User: The target is a bacterial protein annotated as 1-(5-phosphoribosyl)-5-((5-phosphoribosylamino)methylideneamino)imidazole-4-carboxamide isomerase: MQIQEIPIQQVLLIRQQVMWPDKDLDFVKVPGDEEAIHLGLIDGGQLKSVISLFQENQSMQFRKFATLESEQGKGYGTSLLKHVFEQCSQPDIQLIWCHARVLKAKFYEKFGMKKVGEAFLKNGIEYVKMEKSRS

The starting binder is a nanobody, numbered sequentially along its chain: DVQLVESGGGLVQPGGSLRLSCAASGDSFTLNLMGWYRQAPGKQRELVATILINGISGYADSVKGRFTISRDNAKNTVYLQMNSLRPEDTAVYYCNAVRFLPTGRYDEYWGQGTLVTVSS

This is the structural model for those sequences.
Amino acid sequence: MQIQEIPIQQVLLIRQQVMWPDKDLDFVKVPGDEEAIHLGLIDGGQLKSVISLFQENQSMQFRKFATLESEQGKGYGTSLLKHVFEQCSQPDIQLIWCHARVLKAKFYEKFGMKKVGEAFLKNGIEYVKMEKSRS
Amino acid sequence: DVQLVESGGGLVQPGGSLRLSCAASGDSFTLNLMGWYRQAPGKQRELVATILINGISGYADSVKGRFTISRDNAKNTVYLQMNSLRPEDTAVYYCNAVRFLPTGRYDEYWGQGTLVTVSS
Repeated sequence: MQIQEIPIQQVLLIRQQVMWPDKDLDFVKVPGDEEAIHLGLIDGGQLKSVISLFQENQSMQFRKFATLESEQGKGYGTSLLKHVFEQCSQPDIQLIWCHARVLKAKFYEKFGMKKVGEAFLKNGIEYVKMEKSRS
Repeated sequence: DVQLVESGGGLVQPGGSLRLSCAASGDSFTLNLMGWYRQAPGKQRELVATILINGISGYADSVKGRFTISRDNAKNTVYLQMNSLRPEDTAVYYCNAVRFLPTGRYDEYWGQGTLVTVSS
């Protein structure tokens, strides 16, 4: 099992397969992808899970955290996100945050993240901002 | 090292078809990702289609439903079948490949390009 940087076209494939299987690769792009760090978890030579990291000043947002549907529940997502918190705890990063689905908030709380503000609706799904400050 | 050589470009009328090929050569290697980009005059290079070693593939909006990407892993060759071609498909098409390294990094390789012109 290996976690590494991956090229943008691989992260787009996994985003599309997991989140929007009916859409093209252009649909799953997000602003800032060209400057972001894209990480993938590879096991058995195959990409299993992806995450994208967007740094602005001393804060790091992660977005589009996705594990292949057939590979969910095997600890791949946990392993990848643990790596992110270990690597993004460098001295120049003061805050790690995301917009989490409310139903997934307890998963992120295991990593020391806390809810910030009120839940909000986006495309019929409830989200909440979650943050972890440098400790 | 890895070298990519494209072939199959040319001049075709609107509505026509072309099949691009890209063969990778060099010492022993595994290409985890292969794909096609294109660049029209005065425009930025854009992703057209890409395919993982396990066959998972994806397409740009402008070509989805008309283009089909495939690969032959035994030959380290990627193909792009282009159907229902339009004048706006005119571009230099570049083969792209990615090799994962033991260090946790990757190498990215590019071909020299093959010109596709769609004109009456």

Where do they meet?

Model: The site covers the target's N-terminal stretch, the helix from Gln9 to Gln17, the region around Leu25, and a patch near Ile42 and Gln46. All structures and binding effects here are computed estimates, untested by experiment. Each step modifies the current lead, the best design so far, and is compared with it.

User: Take T50Q with F100S. Thr50 in CDR2 rests on target Leu13, and Phe100 in CDR3 on target Gln4, Ile6, Gln10 and Ile42. Characterise the predicted outcome.

Model: Greatly impaired binding. No reliable binding arrangement emerges, and neither swap can be blamed individually.

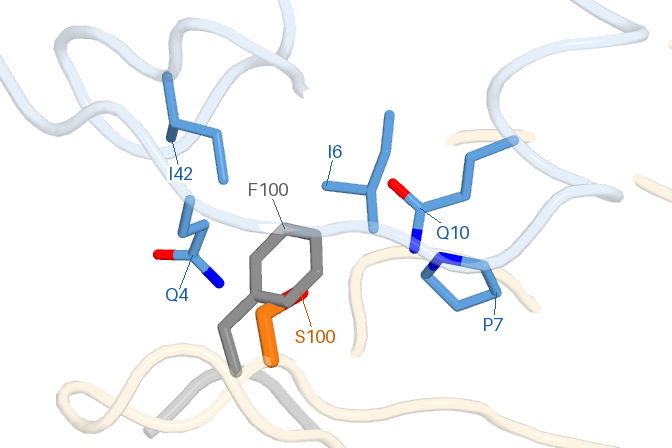
F100S beside target Gln4, Ile6, Gln10 and Ile42, with the old side chain gray, the new one orange and target residues blue. Here and below, any dashes link polar atoms that lie close in one sampled model; some don't hold up in repeat predictions, and the text doesn't count them.

User: Do G58V and P102V push predicted affinity up or down? Gly58 in CDR2 grazes target Leu13 and Leu25, and Pro102 in CDR3 grazes target Gln2.

Model: Sharply down, with the binder's placement uncertain. Valine may crowd the space glycine leaves, though losing proline could also matter.

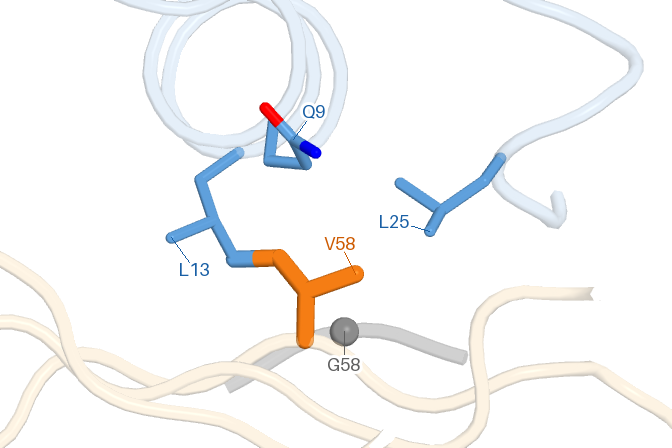
G58V near target Gln9, Leu13 and Leu25.

User: Is G58D with Y59T bad news? Gly58's neighbour Tyr59 makes a backbone-to-backbone hydrogen bond with target Leu25.

Model: Yes, very bad news for predicted binding, and the model finds no convincing fit. Threonine could make the same backbone bond, so a charge beside the target's leucines or the missing ring may be responsible.

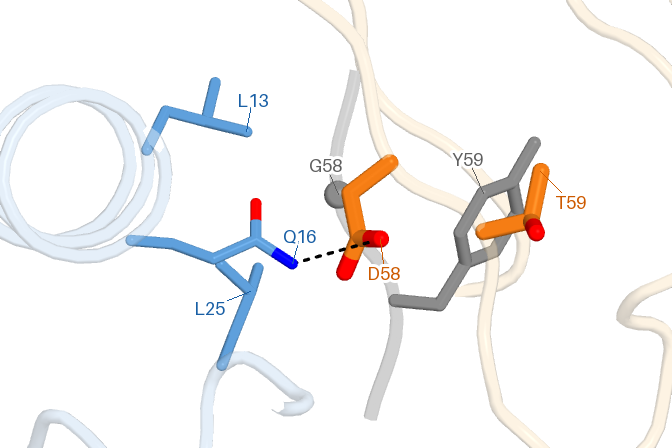
G58D and Y59T near target Leu13, Gln16 and Leu25.

User: Tyr106 in CDR3 lies against target Glu5, Ile6 and Pro7. With Y106R, would the complex be more or less stable?

Model: Much less stable, by prediction, with no dependable docking. Despite the nearby glutamate, this surface probably suits a flat ring better than a flexible, charged chain.

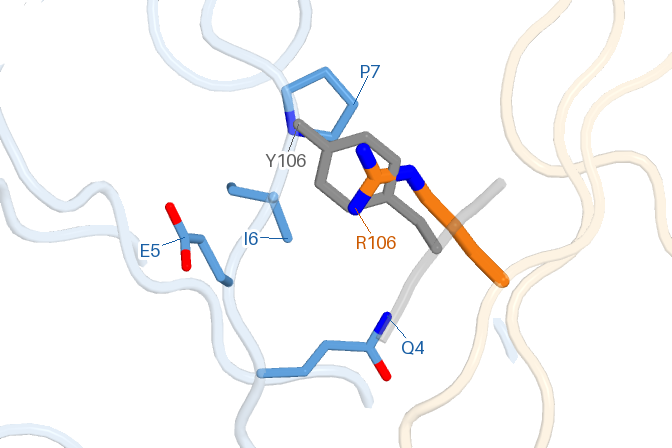
Y106R beside target Gln4, Glu5, Ile6 and Pro7.

User: Is F100N favourable? It replaces the ring covering target Gln4, Ile6, Gln10 and Ile42.

Model: Yes, strongly favourable in the model, and it becomes the current lead. Asn100 hydrogen-bonds to target Gln10 and still touches Ile42. Backbone hydrogen bonds appear from binder Ser57 to target Gln16 and binder Pro102 to target Gln2, while binder Asn96 loses its bond to target Gln9. A compact amide plausibly complements the glutamine and lets the loop settle.

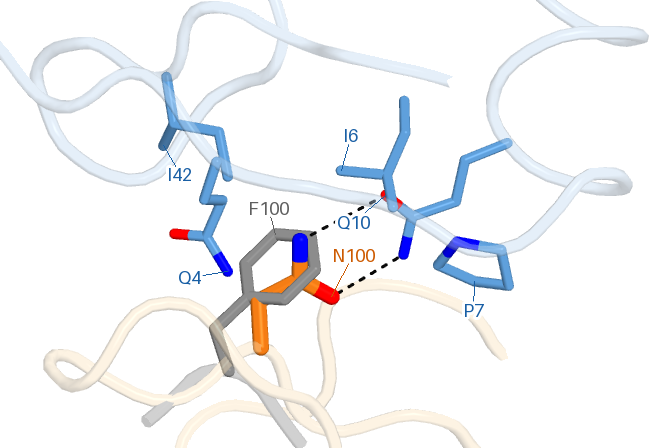
F100N among target Gln4, Ile6, Gln10 and Ile42.

User: Characterise L33M with Y106W. In the current lead, Leu33 in CDR1 touches target Gln10, and Tyr106 touches target Ile6 and Pro7.

Model: Improved predicted binding, so both are carried forward. Met33 spans target Gln9 and Gln10, Trp106 adds target Glu5, and the binder's framework Leu47 meets target Leu25. Binder Tyr37 and Ser57 lose hydrogen bonds, and Thr50 leaves target Leu13. Broader packing probably outweighs those losses, but the credit belongs to the pair.

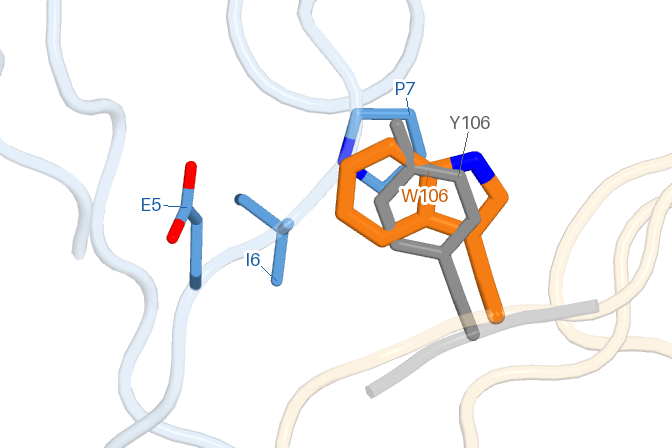
Y106W against target Glu5, Ile6 and Pro7.

User: Asn32 in CDR1 only brushes target Gln10 and Gly45. Does N32I move affinity up or down?

Model: Neither direction, the prediction suggests, so the lead stands. Ile32 reaches target Ile42, but binder Leu47 and Leu52 lose contact with target Leu25 and Gln10 respectively, perhaps cancelling the gain.

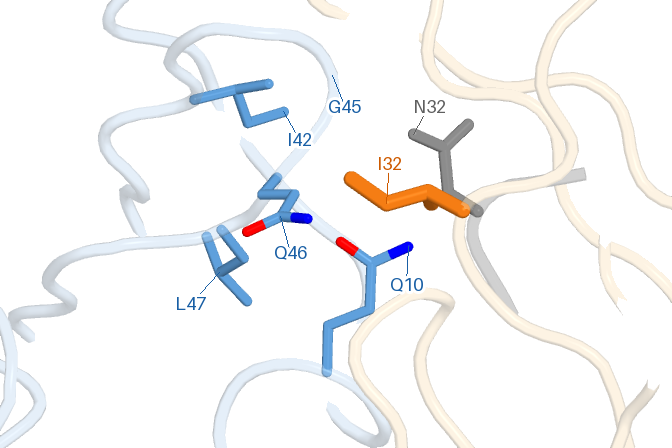
N32I near target Gln10, Ile42 and Gly45.

User: Is I51F with G58A bad news? Ile51 in CDR2 skims target Leu13, and Gly58 skims target Leu13, Gln16 and Leu25.

Model: Yes, predicted binding is far worse, and no trustworthy arrangement is found. Even a methyl group may crowd position 58, or phenylalanine may distort CDR2.

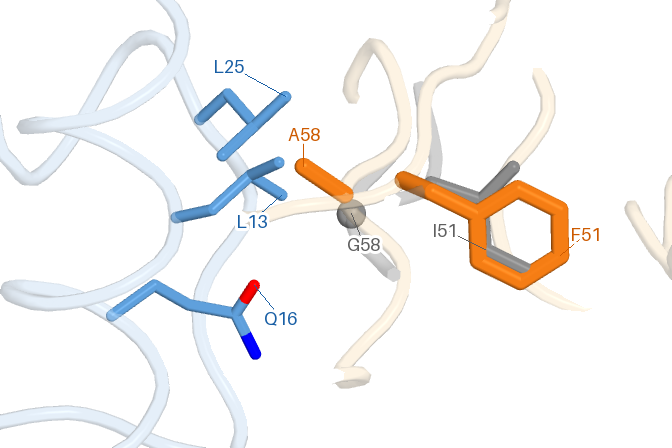
G58A and I51F overlaid on the earlier design's pose, near target Leu13, Gln16 and Leu25.

User: The backbone of Leu101 in CDR3 hydrogen-bonds to target Gln4. Would L101W make the complex more or less stable?

Model: About equally stable in the model, so it is not kept. The bond survives, probably because it needs no particular side chain. Binder Asn32 gains a bond to target Gly45's backbone, while binder Leu52 leaves target Gln10.

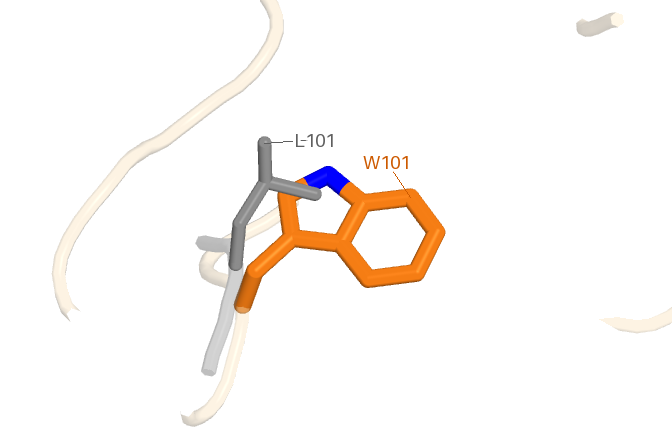
L101W, with no target residue close enough to be drawn.

User: Is N32D favourable, given Asn32's faint contact with target Gln10 and Gly45?

Model: It is predicted to be neutral, leaving the lead unchanged. Asp32 sits just as loosely, suggesting a tolerant position at the rim.

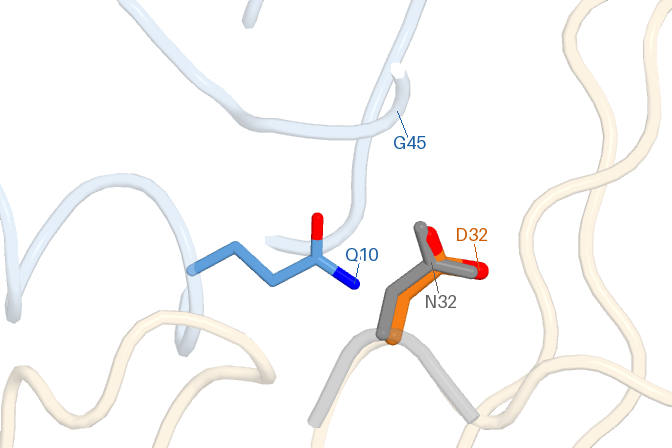
N32D near target Gln10 and Gly45.

User: Ile56 in CDR2 nestles against target Leu13, Gln17 and Leu68. Characterise I56F.

Model: Greatly impaired predicted binding. Phe56 keeps target Gln17 and Leu68 but trades Leu13 for Ile14, and binder Ser57 gains a backbone bond to target Gln17. The ring may fit less snugly than isoleucine, though the contacts hardly explain so large a drop.

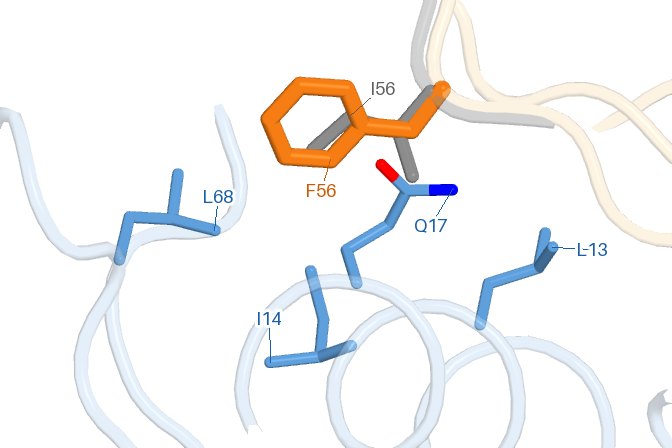
I56F among target Leu13, Ile14, Gln17 and Leu68.

User: Up or down for I51M with G58L? Both original residues lightly touch target Leu13, and Gly58 also Gln16 and Leu25.

Model: Far down, by prediction. Met51 makes no consistent contact. Leu58 packs against target Leu12, Leu13, Gln16 and Leu25, but binder Tyr59 loses its backbone bond to Leu25. Added bulk may prise those backbones apart. Every Gly58 replacement so far fares badly, although each comes with a second swap.

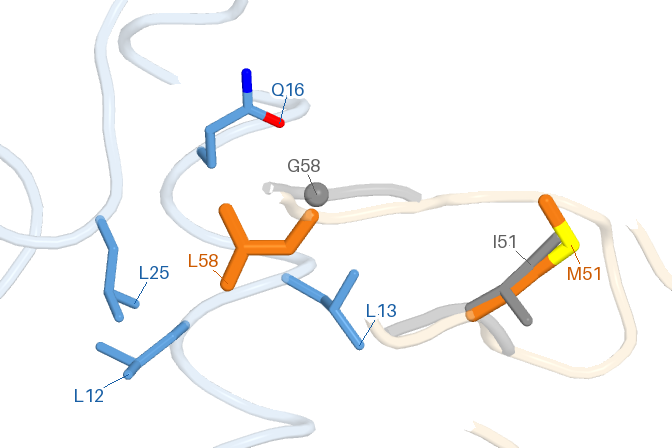
G58L and I51M near target Leu12, Leu13, Gln16 and Leu25.

User: Is M33Q with W106Y bad news? Met33 covers target Gln9 and Gln10, and Trp106 covers target Glu5, Ile6 and Pro7.

Model: Yes, predicted binding is worse. Gln33 adds hydrogen bonds to target Gln10 and Gln9's backbone, and Tyr106 touches the same residues as tryptophan. Other contacts return, but binder Leu47 leaves target Leu25 and binder Leu101 loses its bond to target Gln4. The new bonds may not repay burying an amide, or the smaller ring may pack less well.

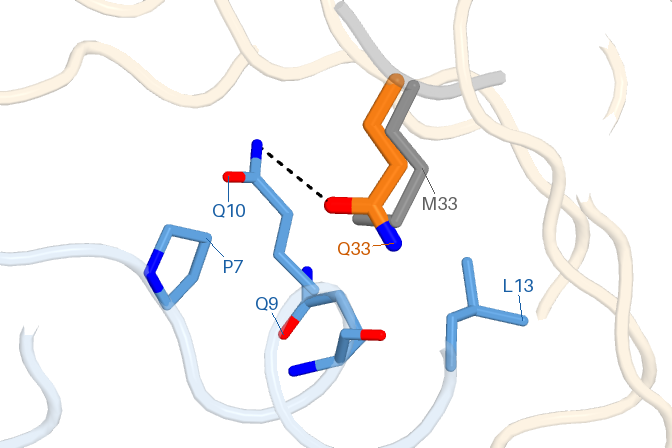
M33Q beside target Pro7, Gln9, Gln10 and Leu13.

User: Asn54 in CDR2 scarcely reaches target Gln46, Leu47 and Leu68. More or less stable with N54Q?

Model: More stable in the model, making this the current lead. Gln54 packs against target Gln46 and hydrogen-bonds to target Leu47's backbone. The extra methylene probably brings the amide within reach.

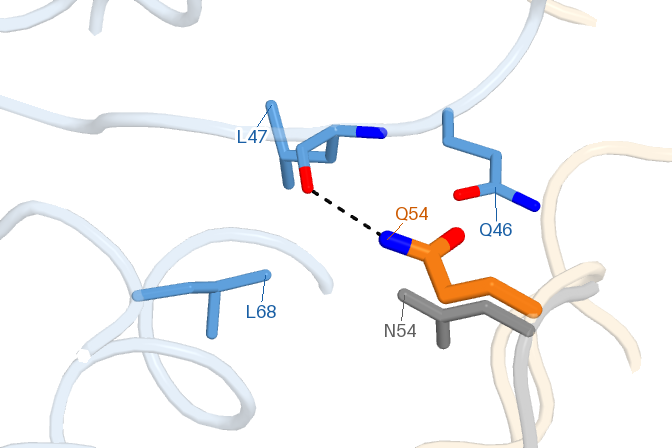
N54Q beside target Gln46, Leu47 and Leu68.

User: Pro102's backbone hydrogen-bonds to target Gln2. Is P102T favourable?

Model: Neither favourable nor harmful, by prediction, so proline stays. Threonine keeps the bond, suggesting the ring is dispensable.

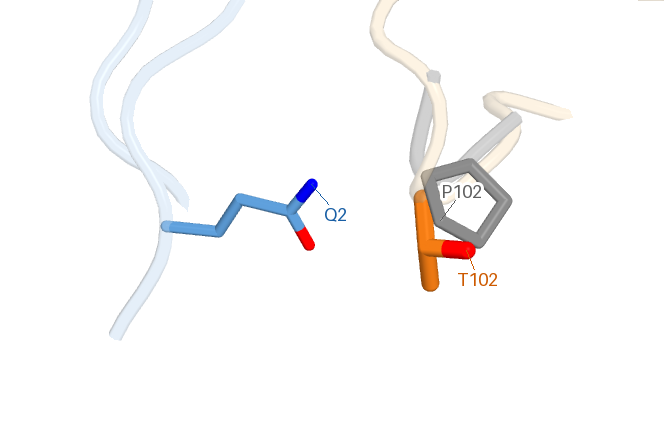
P102T beside target Gln2.

User: Characterise L52E with P102M. Leu52 in CDR2 rests on target Gln10 and Leu13, while Pro102 bonds to target Gln2.

Model: Greatly impaired predicted binding. Met102 keeps the bond. Glu52 retains target Leu13 and bonds to Gln46, but leaves Gln10. Despite gains elsewhere, binder Gln54 and Leu101 lose their hydrogen bonds, and binder Leu47 leaves target Leu25. Since position 102 tolerates threonine, a charge against the helix is the likelier cause, though it is not isolated.

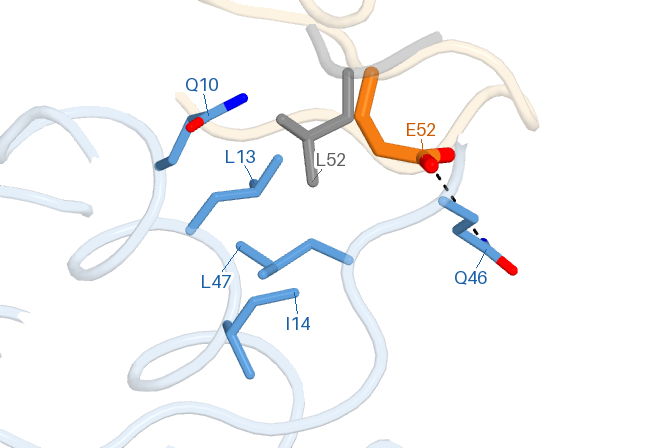
L52E among target Gln10, Leu13 and Gln46.

User: Which design is best overall, and what does this target want?

Model: The best combines L33M, N54Q, F100N and Y106W: DVQLVESGGGLVQPGGSLRLSCAASGDSFTLNMMGWYRQAPGKQRELVATILIQGISGYADSVKGRFTISRDNAKNTVYLQMNSLRPEDTAVYYCNAVRNLPTGRWDEYWGQGTLVTVSS

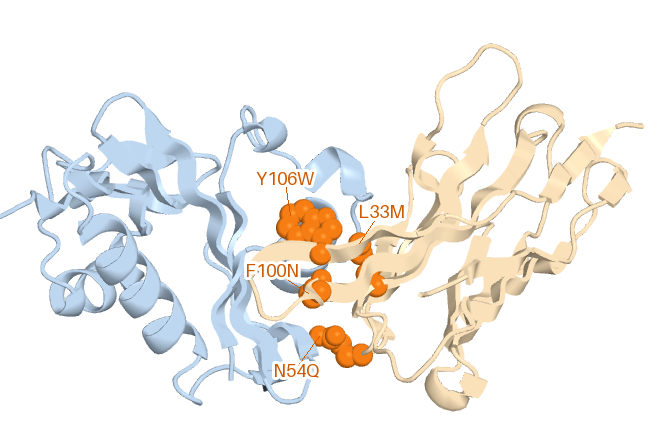
The final complex, with the target pale blue, the binder pale orange and side chains that differ from the start as orange spheres.

It is predicted to bind far better than the start, with a confidently modelled interface.

The predictions favor aliphatic side chains along the target helix: binder Met33 over Gln9 and Gln10, Leu52 over Gln10 and Leu13, and Ile56 against Leu13, Gln17 and Leu68. They favor a broad ring at binder position 106 over target Glu5 to Pro7, and well-placed amides, with Asn100 meeting target Gln10 and Gln54 reaching target Leu47's backbone.

Backbone bonds from binder positions 59, 101 and 102 to target Leu25, Gln4 and Gln2 are worth preserving, while side chains at 32, 101 and 102 show some freedom. The predictions argue against arginine at 106 and phenylalanine at 56 and, less certainly because those swaps come in pairs, against a charge at 52 or replacing Gly58.